# Pairing a minibinder with the strands of a DUF1998 domain

An exposed β-strand poses a double problem. Its backbone amides and carbonyls need partners in the right register, while the side chains around it, some oily and some charged, need suitable neighbours. The target here, a DUF1998 domain-containing protein from Bacillota, offers such strands alongside loops and helices.

Target sequence: MTPLEETRWYPAYEVRGEGIFIEFEQSDIDKWIRDNPAVIERAKRISDNYSTSFIGKNHPRTITPKFIMLHTLSHLLISQLSFECGYSIASLSERLYCSEESDGKTMAGIFIYTASGDSEGTLGGLVRQGRPDAFPQILKKAISHAQTCSNDPVCIMSKGQGRDSLNLAACHACGLLPETCCEERNAFLDRGLVIGTYDNKEIGFWRDML

Starting minibinder, 67 residues: DDENYIYKLDNGITVFVFGDTLFFVADDDDDDEDEERAAEIKALKEKAKKKPEPSIKKIGDNVYLKL

Folding the sequences together gives this model.
Amino acid sequence: MTPLEETRWYPAYEVRGEGIFIEFEQSDIDKWIRDNPAVIERAKRISDNYSTSFIGKNHPRTITPKFIMLHTLSHLLISQLSFECGYSIASLSERLYCSEESDGKTMAGIFIYTASGDSEGTLGGLVRQGRPDAFPQILKKAISHAQTCSNDPVCIMSKGQGRDSLNLAACHACGLLPETCCEERNAFLDRGLVIGTYDNKEIGFWRDML
Amino acid sequence: DDENYIYKLDNGITVFVFGDTLFFVADDDDDDEDEERAAEIKALKEKAKKKPEPSIKKIGDNVYLKL
């Protein structure tokens, strides 16, 4: 009989499908935050708004620059994949792997997936878009398209938008997805942490790809 | 046949690509979320290594094949 602490189980859904998982080097994220203290101030604005919200008062949570950057990038990638593959955007799902612990539980990743039977893409499946000869361009296009929103400068300069002011530079025209895609109810989003702001391009994690 | 790939971008990001694969997505209803996510990511990475001999093989300009 195995000791209880050696065996753990969790309820889980079984999904058969395709997926793209991208994993970051934590040291690159740490350097980004260290070199750009302003990203902490942007995350604090969102975290403070969360802590005063109804949900935040009942379910405390620290919202970090790392989480906002990964989440925003996930939305940008899903939008770009939908455009490139011809998927219904609602058929793609995100799953974020983000932790701030420095022991063996440090996670920094984005999983985008779909069930095989739900694919309606006309340019091939999600596997095809994940190939080394396709995915780098999808990533670059997603980042490039994030530089502008039709509601800029209001969107890029926003100090709080969306429900409970939990977004900065993300609105329905640039950062939101159908809720079936998003595990965070379209909250905790900011293109500014991805591509920078008018006053501070340096804070964009992806600024050098532009 | 198996379309799973692992490769690394120039910026240090590692990409794992999965085709026609069974995933287990935790029903994380408030408890031990980080532990559940860590178990998921471990399982995902192990699924990508089910056929360890390959390897992404370059077969043309910017064309890669998992063997």

All structures and effects on binding are computed predictions, not measurements. Each variant is built on the current lead, the best design so far, and compared with it. Replacements always refer to the binder.

## 1. E3->L

E3, in the binder's N-terminal loop, rests against target V127. With leucine here, the variant outperforms the starting design in silico and becomes the current lead.

L3 itself only grazes target V127. Binder Y5, however, gains hydrogen bonds to the backbone of target V127 and R131 and packs against target G130. Elsewhere, binder D20 loses its salt bridge to target R16, and the third strand changes register, pairing binder L22 with target V15. The benefit seems indirect: removing a charge beside a nonpolar residue may let Y5 settle.

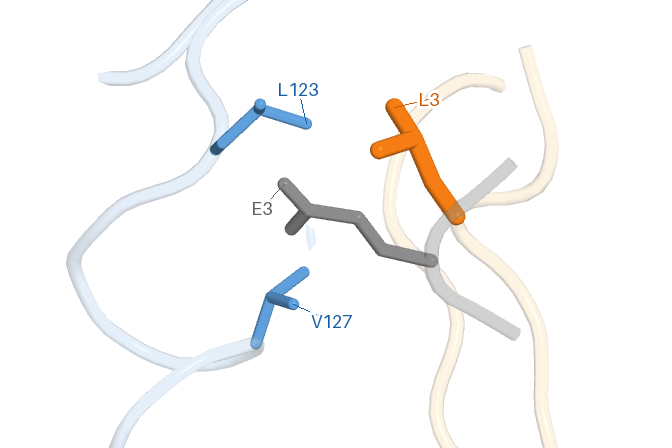
E3->L near target L123 and V127, with the old side chain gray, the new one orange and target residues blue. These views use one predicted model apiece and draw its polar contacts as dashes; only those that persist from model to model count as bonds in the text.

## 2. L22->I, E40->Y, L67->M

L22, on the binder's third strand, packs against target G17, F111 and Y113. E40, in its helix, forms a salt bridge with target R95 and a hydrogen bond with target Y97. The terminal L67 brushes target K105.

The modelled interface deteriorates sharply, and no reliable pose emerges. Lost charge pairing or a poorly fitting branch at position 22 could be responsible, but the effects cannot be separated.

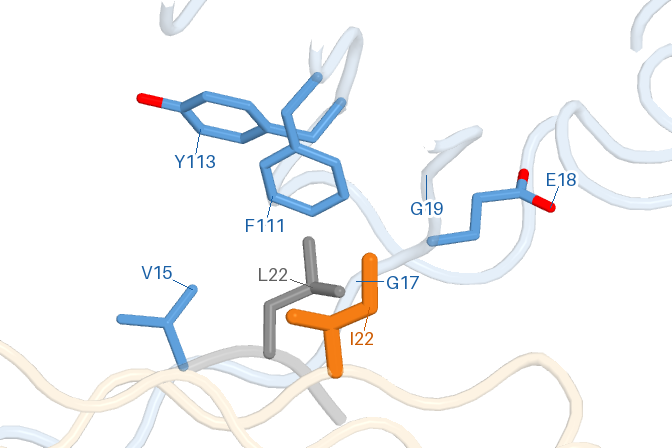
L22->I among target V15, G17, F111 and Y113.

## 3. F16->Y, A26->V, E40->N

F16, on the binder's second strand, pairs with and packs against target F21. Loop residue A26 makes a backbone hydrogen bond with target P11, and E40 holds target R95 and Y97. This variant underperforms in silico by a wide margin.

Y16 adds a hydrogen bond to target E23, but V26 trades target P11 for target R95, and the neutral N40 keeps only target Y97. Binder L22 also loses its pairing with target V15. The altered register and missing salt bridge plausibly outweigh the new bonds.

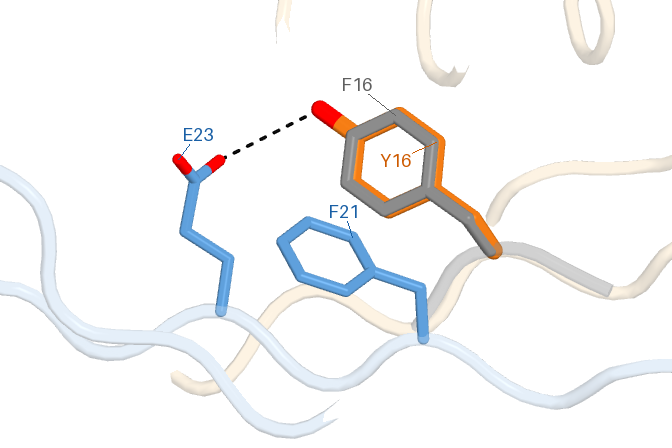
F16->Y beside target F21 and E23.

## 4. L44->F

From the binder's helix, L44 touches target F111. The modelled interface deteriorates with phenylalanine in its place.

F44 reaches target F21 and Y97 as well as F111, while binder F18 loses its packing on target G19. A rigid ring may suit this aromatic patch less well than leucine, though the contacts give no clear explanation. Touching more residues does not guarantee a better fit.

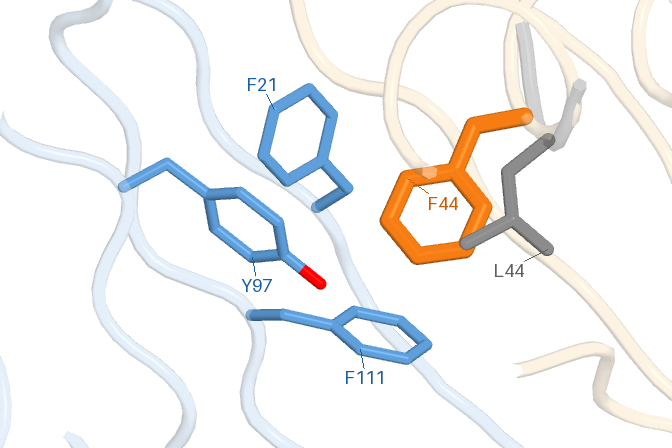
L44->F facing target F21, Y97 and F111.

## 5. R37->P

R37, also in the helix, packs against target R95, Y97 and M107. Despite the nearby positive charge of R95, it donates a hydrogen bond to the backbone of target L96 and forms a salt bridge with target E183.

The variant falls far behind the current lead in silico, with no dependable placement. Proline can supply neither polar interaction and tends to disrupt helices, so it probably harms both interface and fold.

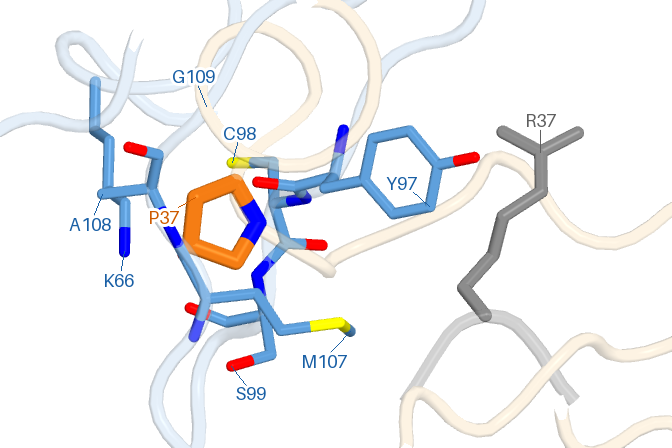
R37->P, overlaid on the earlier pose, near target Y97, C98 and M107.

## 6. F18->A, L22->F, F23->Y

F18 ends the binder's second strand, pairing with target G19 and packing against it and target F111. On the third strand, L22 contacts target G17, F111 and Y113, and F23 lies against target E14. The modelled interface improves, and all three replacements join E3->L in the current lead.

A18 keeps the backbone bond but gives up the packing. F22 retains leucine's contacts and extends its packing to target V15 and E18, while binder F24 now reaches target F111. The Y23 hydroxyl bonds to target E14, a natural acceptor. Shrinking position 18 may make room for the ring at 22, although no replacement can be credited alone.

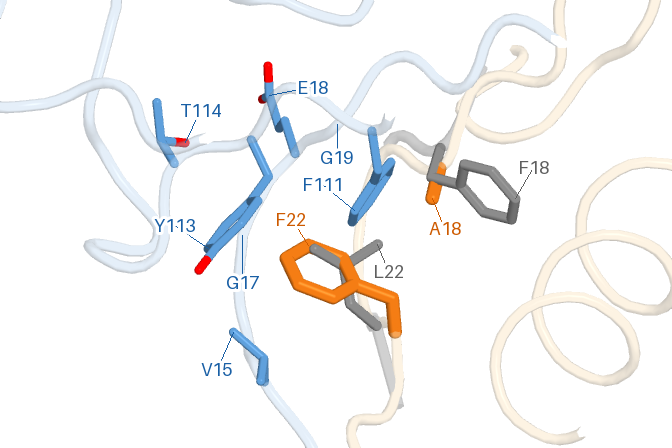
L22->F and F18->A around target V15, G17, E18, G19, F111 and Y113.

## 7. D20->Y, K57->L, L65->T

D20, in the turn between the binder's second and third strands, makes a backbone bond with target G17. On the fourth strand K57 packs against target W9, and on the fifth L65 pairs with target Y10 and touches A12.

The variant underperforms heavily in silico and adopts a different pose. Y20 and L57 both land on target F21 and F111, while T65 loses its strand pairing. The new hydrophobic side chains may favor a competing arrangement.

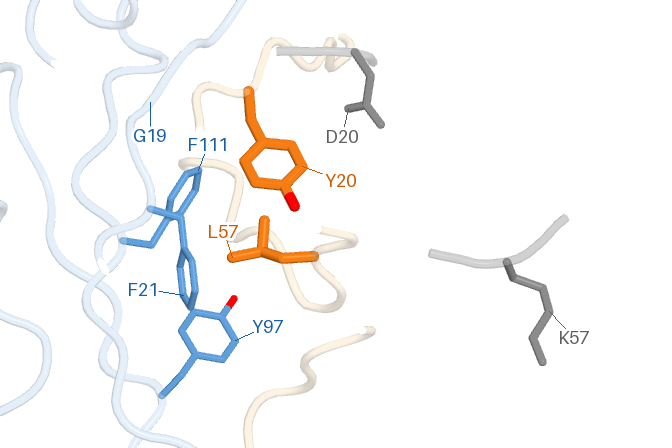
D20->Y and K57->L near target G19, F21, Y97 and F111, with the old binder overlaid on the new pose.

## 8. Y5->F, P54->M, K58->H

Y5, on the binder's first strand, bonds to the backbone of target V127 and R131. Loop residue P54 grazes target W9, and K58, on the fourth strand, forms a salt bridge with target E14.

A steep deterioration of the modelled interface follows, leaving the pose uncertain. Phenylalanine lacks the hydroxyl, histidine is mostly uncharged, and methionine frees a backbone that proline restrains. Any of these could contribute.

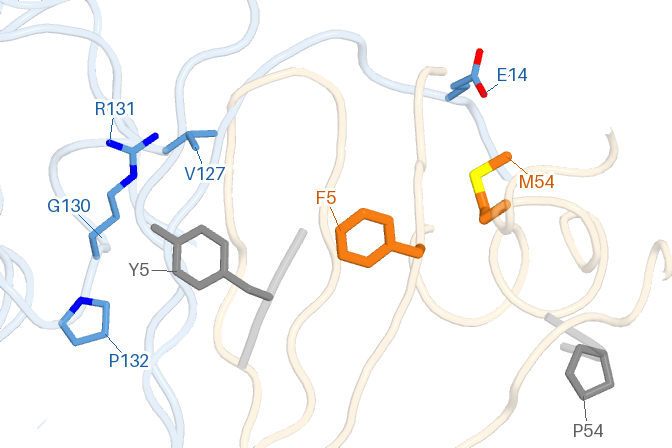
Y5->F and P54->M, overlaid on the earlier pose, with target E14, V127, G130 and R131.

## 9. A26->T

Just beyond the binder's third strand, A26 makes its backbone bond with target P11 and packs against target Y13. Threonine here performs far worse in silico, and the binder cannot be placed with confidence.

This single replacement suggests a tight spot with little room for β-branching. That fits the loss of the same backbone bond with valine in variant 3.

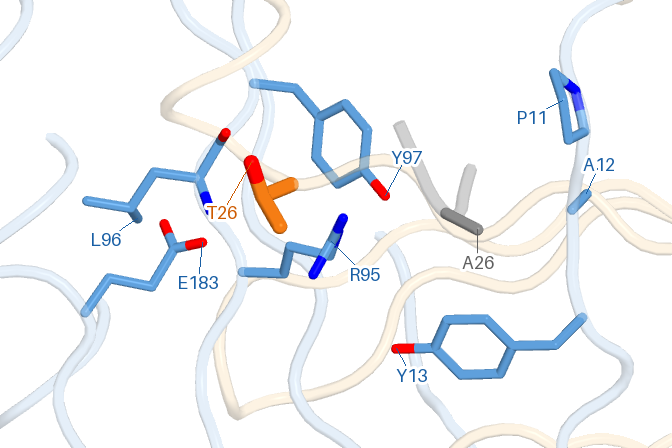
A26->T, overlaid on the earlier pose, near target P11, Y13 and R95.

## 10. S55->Q

S55 sits in a binder loop, in marginal contact with target W9. With glutamine, the variant underperforms the current lead in silico.

Q55 is just as marginal against target W9, so the contacts do not explain the decline.

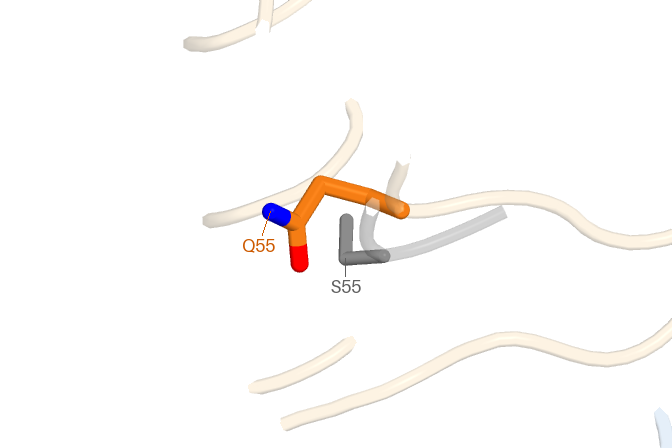
S55->Q, with no target residue close enough to be drawn.

## 11. Y7->F

Y7, on the binder's first strand, hydrogen-bonds to the backbone of target G130 and R131 and packs against both and target P132. The modelled interface deteriorates severely, and no trustworthy pose remains.

Only a hydroxyl has been removed. It likely anchors the ring where the target's helix opens into a loop and exposes backbone groups that phenylalanine cannot satisfy.

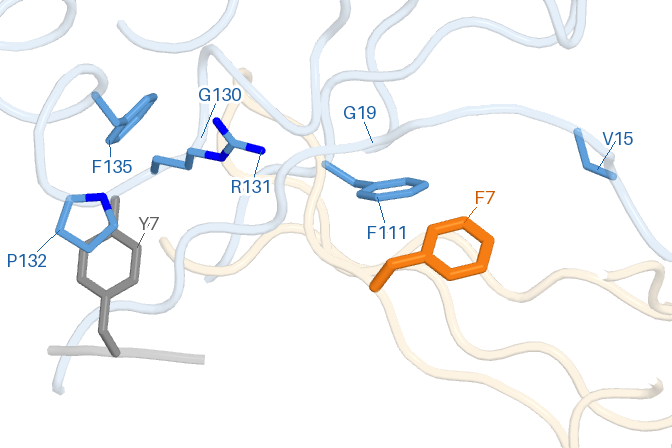
Y7->F, overlaid on the earlier pose, near target G130, R131, P132 and F135.

## 12. F16->Y, F22->I, R37->K

F16 packs against target F21 and E23, F22 covers the patch around target F111 and Y113, and R37 bonds to target L96 and E183. In silico, the combination underperforms badly and yields no credible pose.

Isoleucine at 22 again accompanies a large decline, perhaps because it cannot cover the patch as a flat ring does. Both times, however, other replacements come with it.

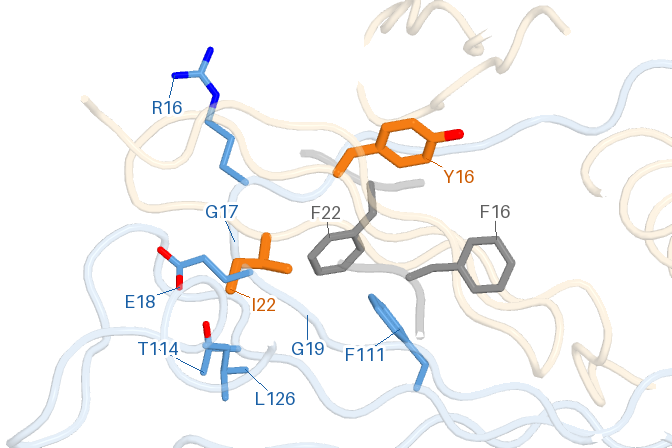
F22->I and F16->Y, overlaid on the earlier pose, with target G17, E18, G19 and F111.

## 13. D2->S, A26->G, A38->K

D2, near the binder's N-terminus, skims target V127, and A38, in the helix, skims target M107. A26 contacts target P11 and Y13. The modelled interface deteriorates greatly, with no well-defined pose.

Glycine removes the methyl group and loosens the backbone, so position 26 may need a side chain that is small but present. The other two replacements could also be responsible.

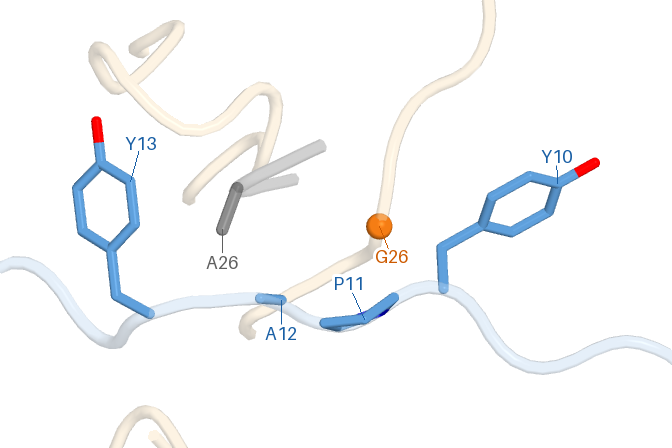
A26->G, overlaid on the earlier pose, near target Y10, P11, A12 and Y13.

## 14. D20->A, T21->I, R37->K

D20 makes its backbone bond with target G17, the adjacent strand residue T21 packs against target E14 and R16, and R37 reaches target L96 and E183. The variant substantially underperforms the current lead in silico.

A20 and I21 keep their predecessors' contacts, and K37 loses only the packing on target R95. Farther away, binder Y5 loses its hydrogen bonds to target V127 and R131. That may contribute, though the contacts do not reveal which replacement causes it.

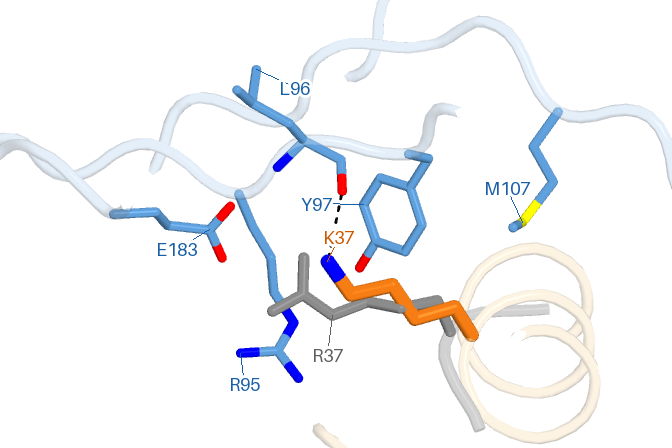
R37->K among target R95, L96, Y97, M107 and E183.

## 15. F16->Y, A18->L, F22->A

F16 and A18 pair with target F21 and G19, respectively. F22 pairs with target V15 and packs across the patch around target F111. Here the modelled interface deteriorates markedly, and the pose shifts.

Y16 and L18 keep their backbone bonds, but A22 loses its pairing and touches only target E14. Binder Y5 again loses its hydrogen bonds. Removing the ring at 22 is a plausible cause, although it is not tested alone.

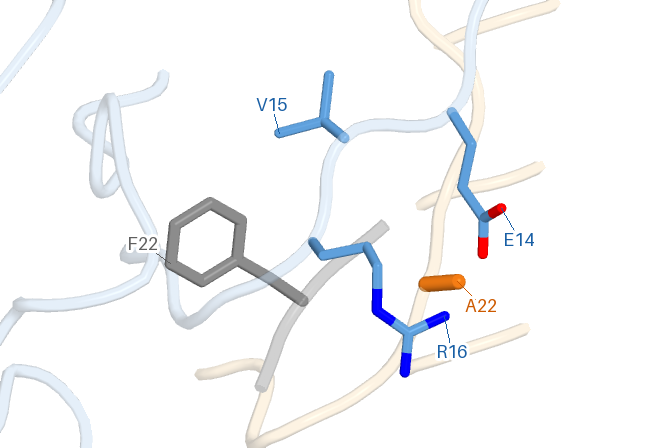
F22->A near target E14, V15 and R16, with the old binder overlaid on the new pose.

## What this target wants

The best design is variant 6, carrying E3->L, F18->A, L22->F and F23->Y. It far outperforms the starting design in silico, and its interface is predicted with confidence.

Final sequence: DDLNYIYKLDNGITVFVAGDTFYFVADDDDDDEDEERAAEIKALKEKAKKKPEPSIKKIGDNVYLKL

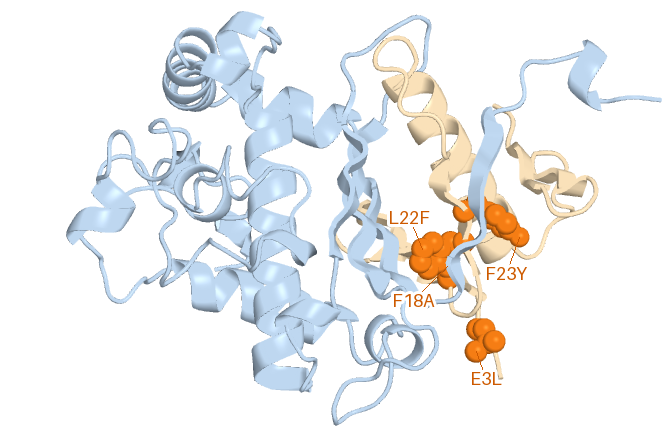
The final complex, with the target pale blue, the binder pale orange and side chains that differ from the start as orange spheres.

The predictions favor extensive backbone pairing: the binder's second strand with target G19 to E23, its third with target Y13 to V15, and its fifth with target Y10 to A12.

Among binder side chains, they favor tyrosines at 5 and especially 7, to meet the target backbone between V127 and R131, with leucine nearby at 3. Alanine at 18, phenylalanine at 22 and tyrosine at 23 are favored as a set, covering target F111 and Y113 and bonding to target E14. Position 26 does best with alanine. In the helix, the preferred arrangement keeps R37 for target E183, E40 for target R95, and leucine at 44.

The predictions argue against removing the hydroxyl at 7, branching at 26, proline at 37, a ring at 44 and glutamine at 55. Evidence against tyrosine at 16, isoleucine or alanine at 22, and replacing D20 or E40 is less certain, because it comes only from combined replacements.